The target was the carrier domain-containing protein from Streptomyces.

Target sequence: MAQNASALQADLVPAVVHQVIRLVAPQAPQRLQSDHQLIGDLGFHSLALAELGFTLEDLFRLDSITPERAMALRTVEDIVDLIENALAENAAELPATAEVETVCAQYGTTWNPAA

Starting minibinder sequence: RRFFRRFMRRLFRILRNYLENGDEDEFERQMSELLEEFREEYYGEDGERLEELLERLVSLLIDFGENPDSEENFRAFWVAFFEFRNRVLR

Every structure and every change in binding described here came from computation, and none was measured.

The first trial made two edits to the starting design, R9N and F12L, and predicted affinity was lower. In the binder's first helix, R9 had rested against the target's Q106, while F12 had spread across L47, A50, E51 and F54. The variant could not be placed reliably on the target, so its contacts were unknown and neither edit could be singled out. The starting design remained the reference, the best design so far.

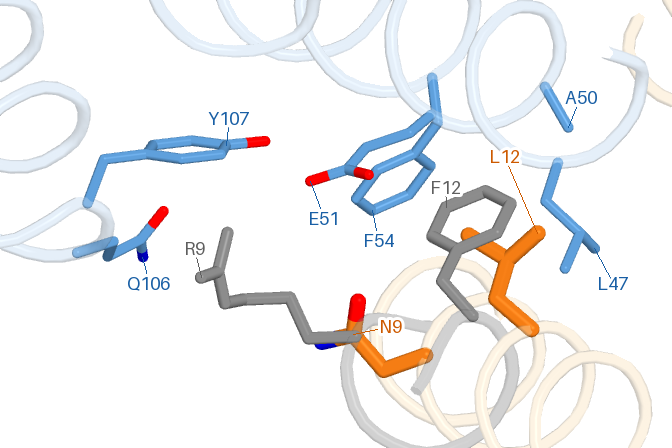
Binder edits R9N and F12L near target L47, A50, E51, F54 and Q106, with old side chains gray, new ones orange and target residues blue. These views use one predicted model apiece and draw its polar contacts as dashes; the text goes by what most predictions agree on, which may be fewer bonds.

Trial 2 introduced G65I in the binder's third helix, which raised predicted affinity. Glycine, having no side chain, had made no lasting contact, whereas isoleucine reached the target's L47. Covering more of that leucine with a nonpolar group probably helped. This design became the reference.

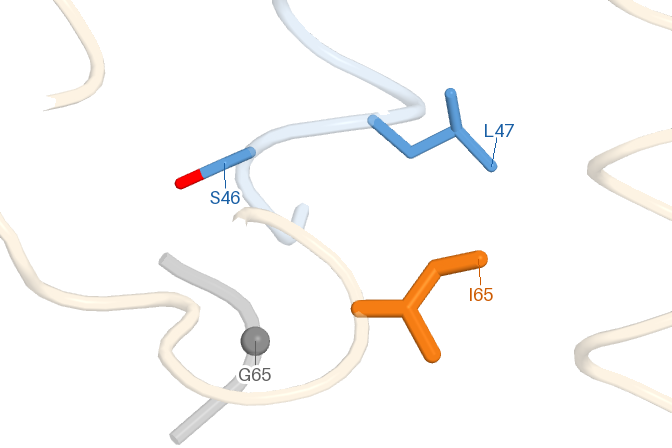
Binder edit G65I beside target S46 and L47.

With F77Y, in the fourth helix, trial 3 gave a much higher predicted affinity. Both rings lay against the target's A50, so the local contacts did not explain the gain. Farther away, binder R1 formed salt bridges with target E57 and D58 and touched R61, while binder F82 left E57. The added hydroxyl may have shifted how the binder sat. Y77 was carried forward.

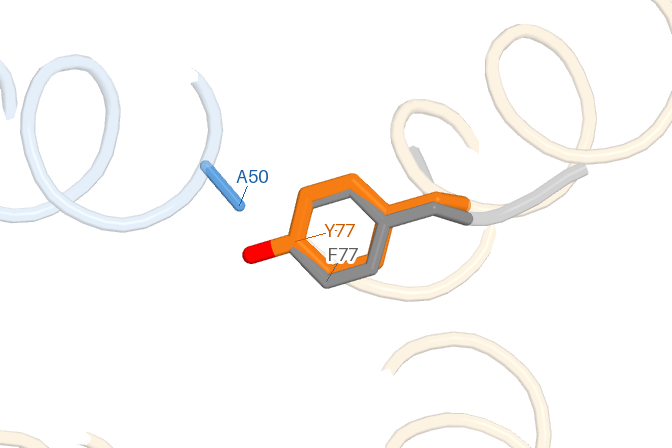
Binder edit F77Y beside target A50.

Trial 4 tested R5N, and predicted affinity fell sharply. Despite lying near the target's positive R61, the binder's arginine had formed salt bridges with D58 and E99. Asparagine is too short and lacks the charge to replace them, a likely reason for the drop, although the variant had no dependable pose to inspect. The reference kept R5.

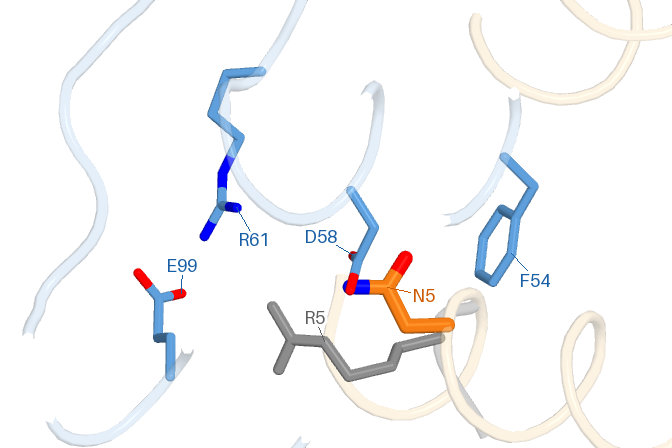
Binder edit R5N, laid onto the earlier design's pose, near target F54, D58, R61 and E99.

Trial 5 combined R9K, F81K and F82N, and predicted affinity came out higher. Binder R9 had touched target F54 and hydrogen-bonded to T55 and Q106; the lysine bonded to Y107 instead. On the fourth helix, F81 had leaned on target F54 and E57, and K81 stayed against E57 while adding a salt bridge. F82 had lain over target D63 and S64, whereas N82 hydrogen-bonded to the backbone of target I65.

Polar side chains plausibly suited this acidic edge and exposed loop better than phenylalanines did. Other contacts moved too, including a lost salt bridge from binder R1 to target E57, and no edit could take sole credit. All three entered the reference.

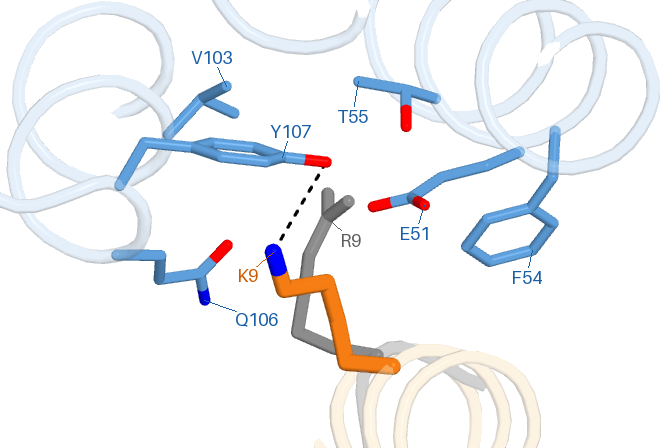
Binder edit R9K near target F54, T55, Q106 and Y107.

Predicted affinity was lower after R85K in trial 6. The arginine, on the binder's fourth helix, had hydrogen-bonded to the backbone of target E57 and L62. Lysine retained the L62 bond, touched F54 and formed a salt bridge with E57, but gave up the bond to that residue's backbone. Charge alone was apparently not enough, perhaps because arginine's broad, branched tip could span backbone oxygens more effectively. R85 stayed.

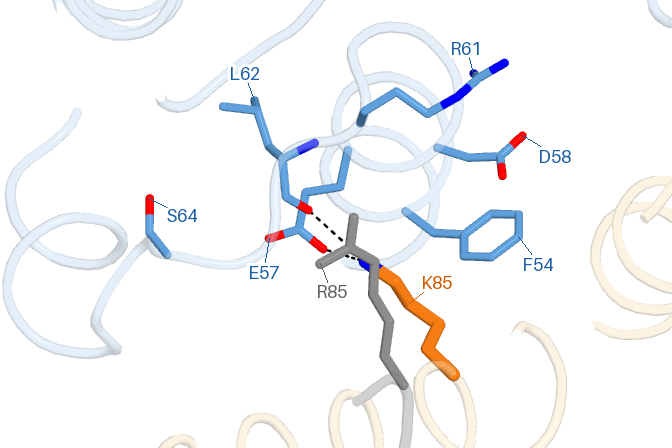
Binder edit R85K near target F54, E57 and L62.

Trial 7 paired F4M with L19Y, both in the first helix, and left predicted affinity about the same. Methionine lost the contact that F4 had made with target F54, and tyrosine only grazed target L47, where L19 had sat. Either those contacts mattered little or small rearrangements elsewhere made up for them. The reference did not change.

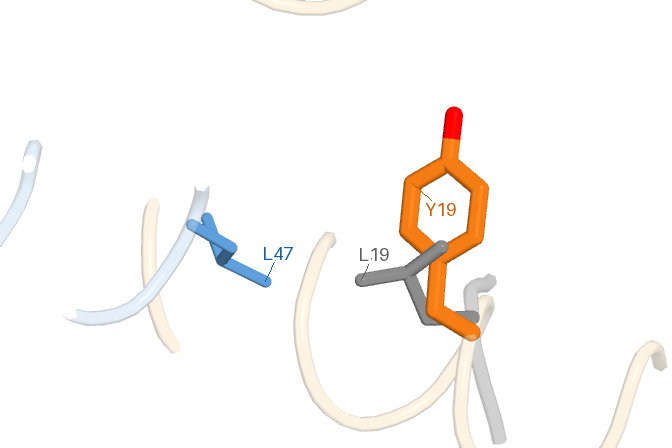
Binder edit L19Y beside target L47.

In trial 8, F12L and F64T together gave a far lower predicted affinity. Leucine at binder position 12 reached only target F54, abandoning L47, A50 and E51. In the third helix, T64 touched target S46 and L47, but the backbone hydrogen bond that F64 had made to S46 disappeared. Shrinking both aromatic residues probably left the interface less well filled, though their shares of the loss could not be separated. Both edits were discarded.

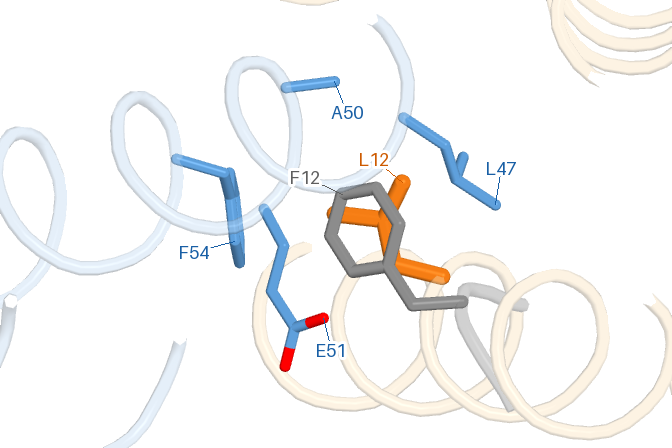
Binder edit F12L near target L47, A50, E51 and F54.

Trial 9 made the edit I65P, and predicted affinity dropped steeply. The binder's isoleucine had covered target S46 and L47, while proline, like the original glycine, held no steady contact. Neighboring F64 also lost its backbone bond to S46. Proline cannot donate a backbone hydrogen bond and tends to distort helices, which may have compounded the loss of nonpolar contact. The reference retained I65.

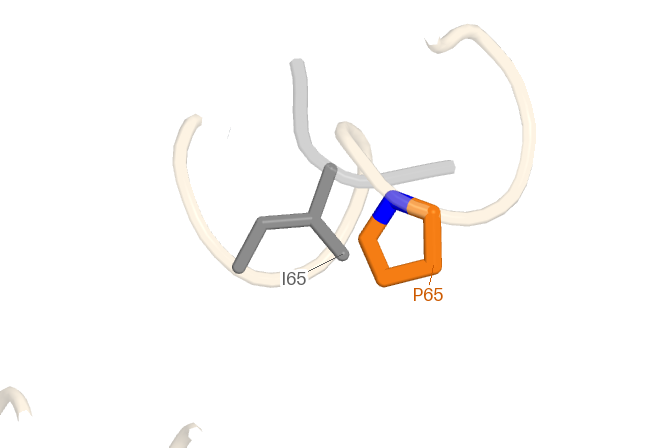
Binder edit I65P, with the old binder laid onto the new pose and no target residue close enough to be drawn.

R16W, in trial 10, left predicted affinity essentially unchanged. This first-helix arginine had formed a salt bridge with target E51. Tryptophan hydrogen-bonded to the same glutamate and lay across H45, L47 and A48. The wider contact seemed to compensate for the lost charge pair without improving on it, and the edit was not kept.

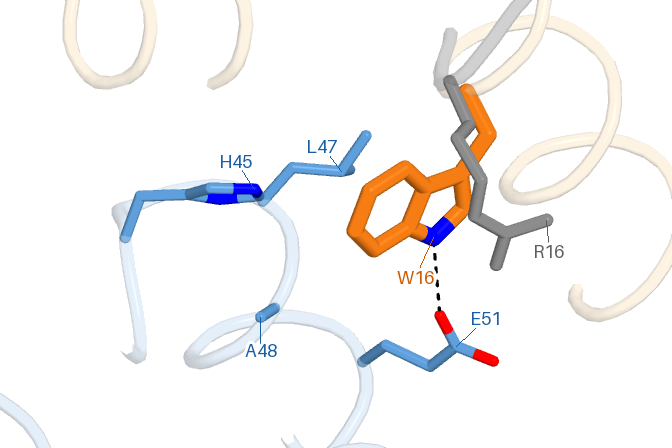
Binder edit R16W near target H45, L47, A48 and E51.

Trial 11 tried L61E in the third helix, with lower predicted affinity as the result. The leucine had only brushed target L47 and A50, and glutamate made no persistent contact. Yet binder F64 lost its backbone bond to target S46, and binder I65 came away from S46 and L47. Leucine may therefore have been supporting its neighbors in a nonpolar area ill suited to a charge. It remained in place.

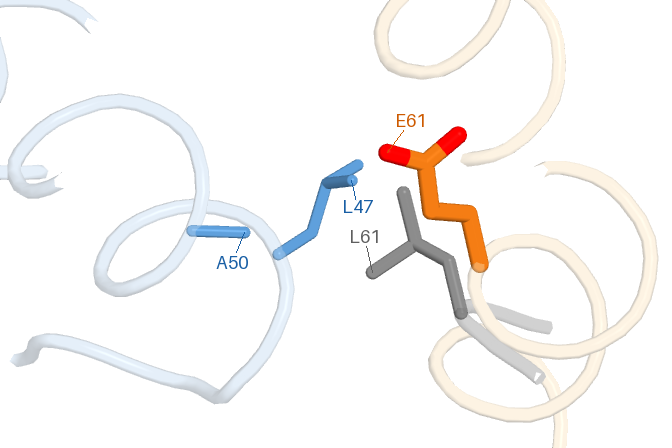
Binder edit L61E near target L47 and A50.

The edits of trial 12 were L15N and R75H, and predicted affinity was much lower. N15, in the first helix, still touched target L47, but now set a polar amide against a hydrocarbon side chain. H75, in the fourth, stayed against target P67 and exchanged arginine's salt bridge with E68 for a hydrogen bond. Either mismatch could have been costly even though the partners were unchanged. Neither edit was adopted.

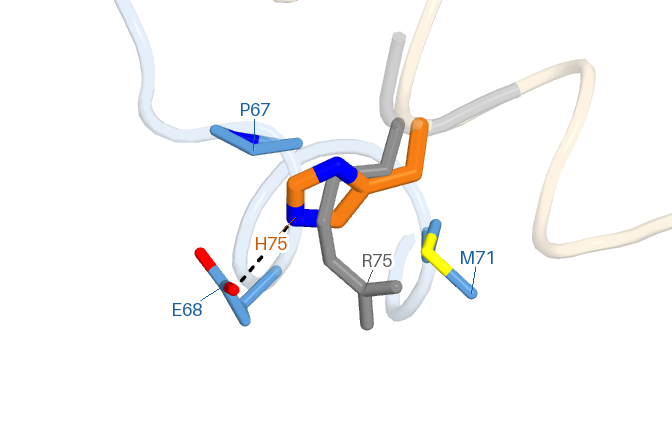
Binder edit R75H near target P67, E68 and M71.

Trial 13 enlarged a first-helix ring with F4W, which lowered predicted affinity. Tryptophan met target F54 just as phenylalanine had, and the only contact lost was binder K81 resting against target E57. That offered little explanation. Since methionine had been tolerated here alongside L19Y, excess bulk was one possibility. The reference kept F4.

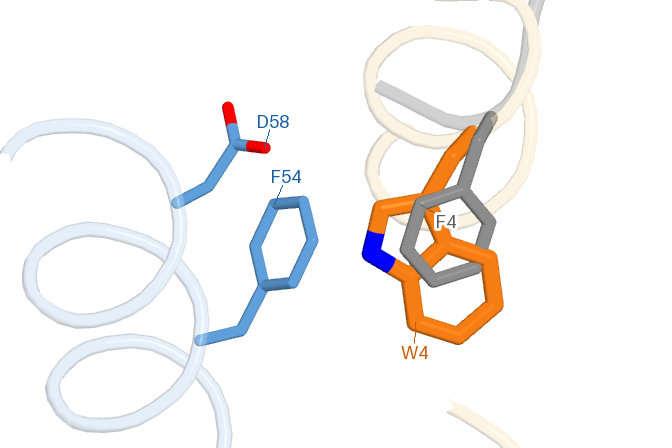
Binder edit F4W near target F54 and D58.

A large fall in predicted affinity followed W78E in trial 14. From the fourth helix, tryptophan had contacted target E57, I65, P67 and A70 and hydrogen-bonded to the backbone of target I65. Glutamate did none of this and brought a negative charge close to E57. Lost nonpolar cover, a lost hydrogen bond and repulsion probably all contributed, and W78 stayed.

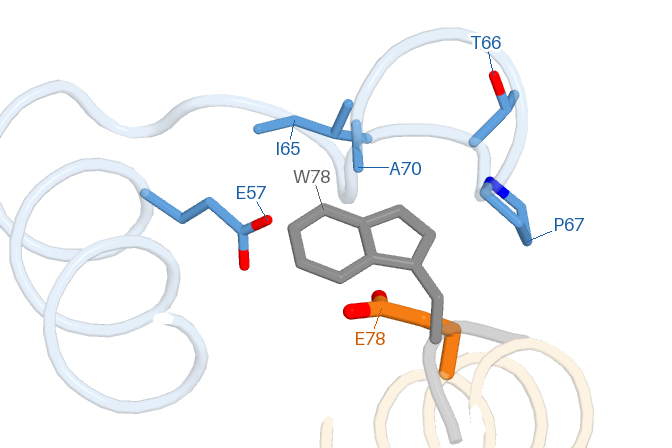
Binder edit W78E near target E57, I65, P67 and A70.

Trial 15 brought together R1S and F64W, and predicted affinity rose. Binder R1, by then without its salt bridges, had sat near the like charge of target R61; serine made no stable contact and removed that pairing. W64 preserved the contact and backbone bond with target S46, added another hydrogen bond to it and extended to L49. Tryptophan's larger ring and its NH donor seemed well suited to a serine beside a leucine, but relief of repulsion could also have produced the gain. Both edits joined the reference.

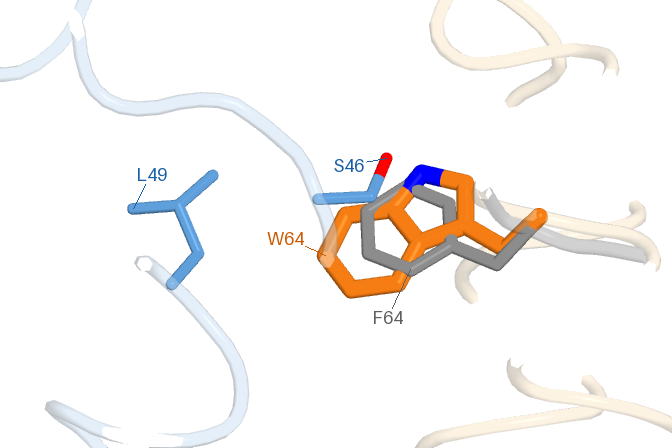
Binder edit F64W beside target S46 and L49.

In trial 16, L19F made no appreciable difference to predicted affinity. Phenylalanine gave up the leucine's contact with target L47, while binder N82 gained one with target S64. As with the earlier tyrosine, the result suggested that position 19 contributed little. The edit was left out.

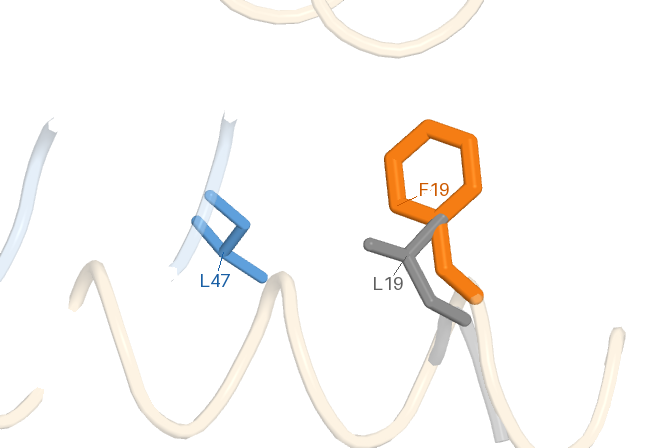
Binder edit L19F near target L47.

Trial 17 tested F12H, and predicted affinity decreased. Histidine still reached target L47, E51 and F54 but no longer touched A50. This edit isolated binder position 12 and suggested that a smaller, more polar ring covered the patch less well, in keeping with both trials that had included F12L. Phenylalanine was retained.

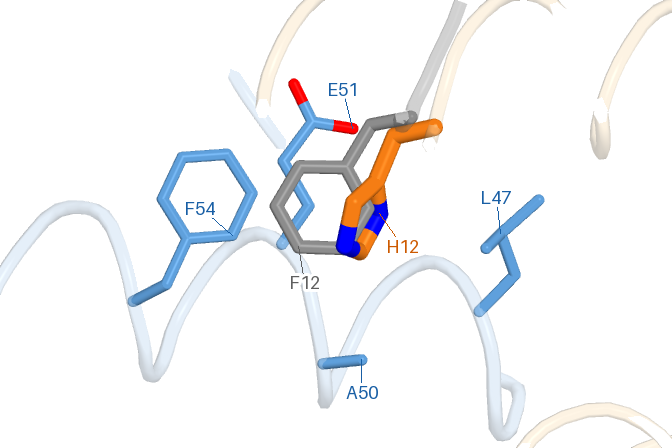
Binder edit F12H near target L47, A50, E51 and F54.

For L61A, in trial 18, predicted affinity was lower. Alanine fell short of target A50, which leucine had touched, and binder W64 lost its backbone bond to target S46. Glutamate had disrupted the corresponding bond too, so this position appeared to need nonpolar bulk, partly to steady its neighbors. The reference was unchanged.

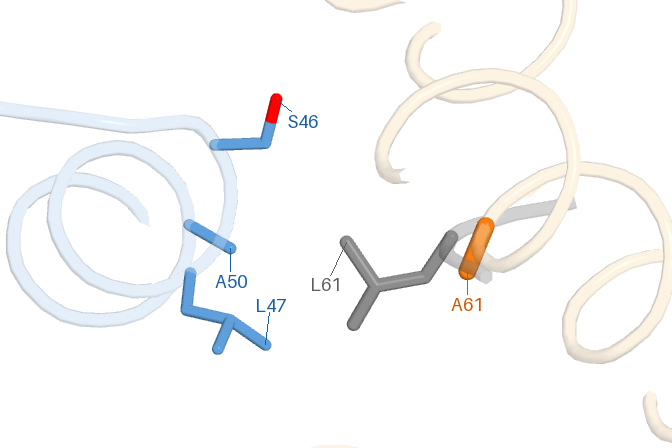
Binder edit L61A near target S46, L47 and A50.

The best design overall was the one from trial 15, carrying R1S, R9K, F64W, G65I, F77Y, F81K and F82N. Its predicted affinity was far higher than that of the starting design, and its interface was modelled with confidence.

Final sequence: SRFFRRFMKRLFRILRNYLENGDEDEFERQMSELLEEFREEYYGEDGERLEELLERLVSLLIDWIENPDSEENFRAYWVAKNEFRNRVLR

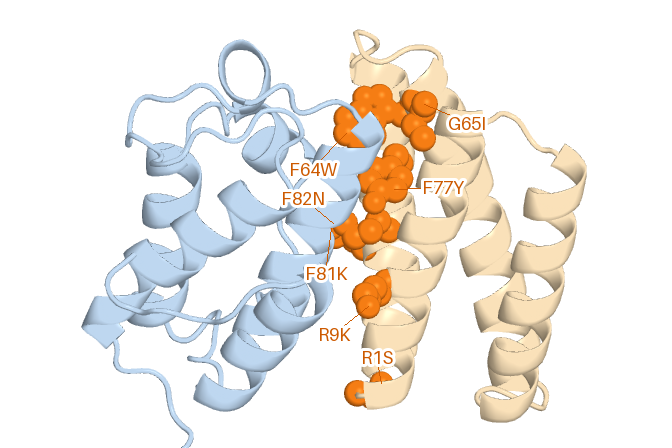
The final complex, with the target pale blue, the binder pale orange and side chains that differ from the start shown as orange spheres.

Against this target, the predictions favored a largely nonpolar center with polar partners around it. The target helix bearing S46, L47, A50 and F54 was best served by phenylalanine at binder position 12, leucine at 61, isoleucine at 65 and tyrosine at 77. Tryptophan at 78 covered target I65, P67 and A70 while bonding to the backbone. Leucine at 15 and tryptophan at 64 also appeared favorable, though both were tested only alongside other edits.

Around that center, the predictions favored arginine at binder position 5 for target D58 and E99, and arginine at 85 for the backbone of target E57 and L62. Combined edits gave more tentative support to K81 facing target E57, R75 facing target E68, N82 bonding to the target's loop, lysine at 9 and an uncharged residue at 1. Positions 16 and 19 tolerated aromatic replacements without gain. The changes to avoid were smaller or more polar side chains at 12 and 61, proline at 65, an acid at 78, tryptophan at 4, and giving up the arginines at 5 and 85.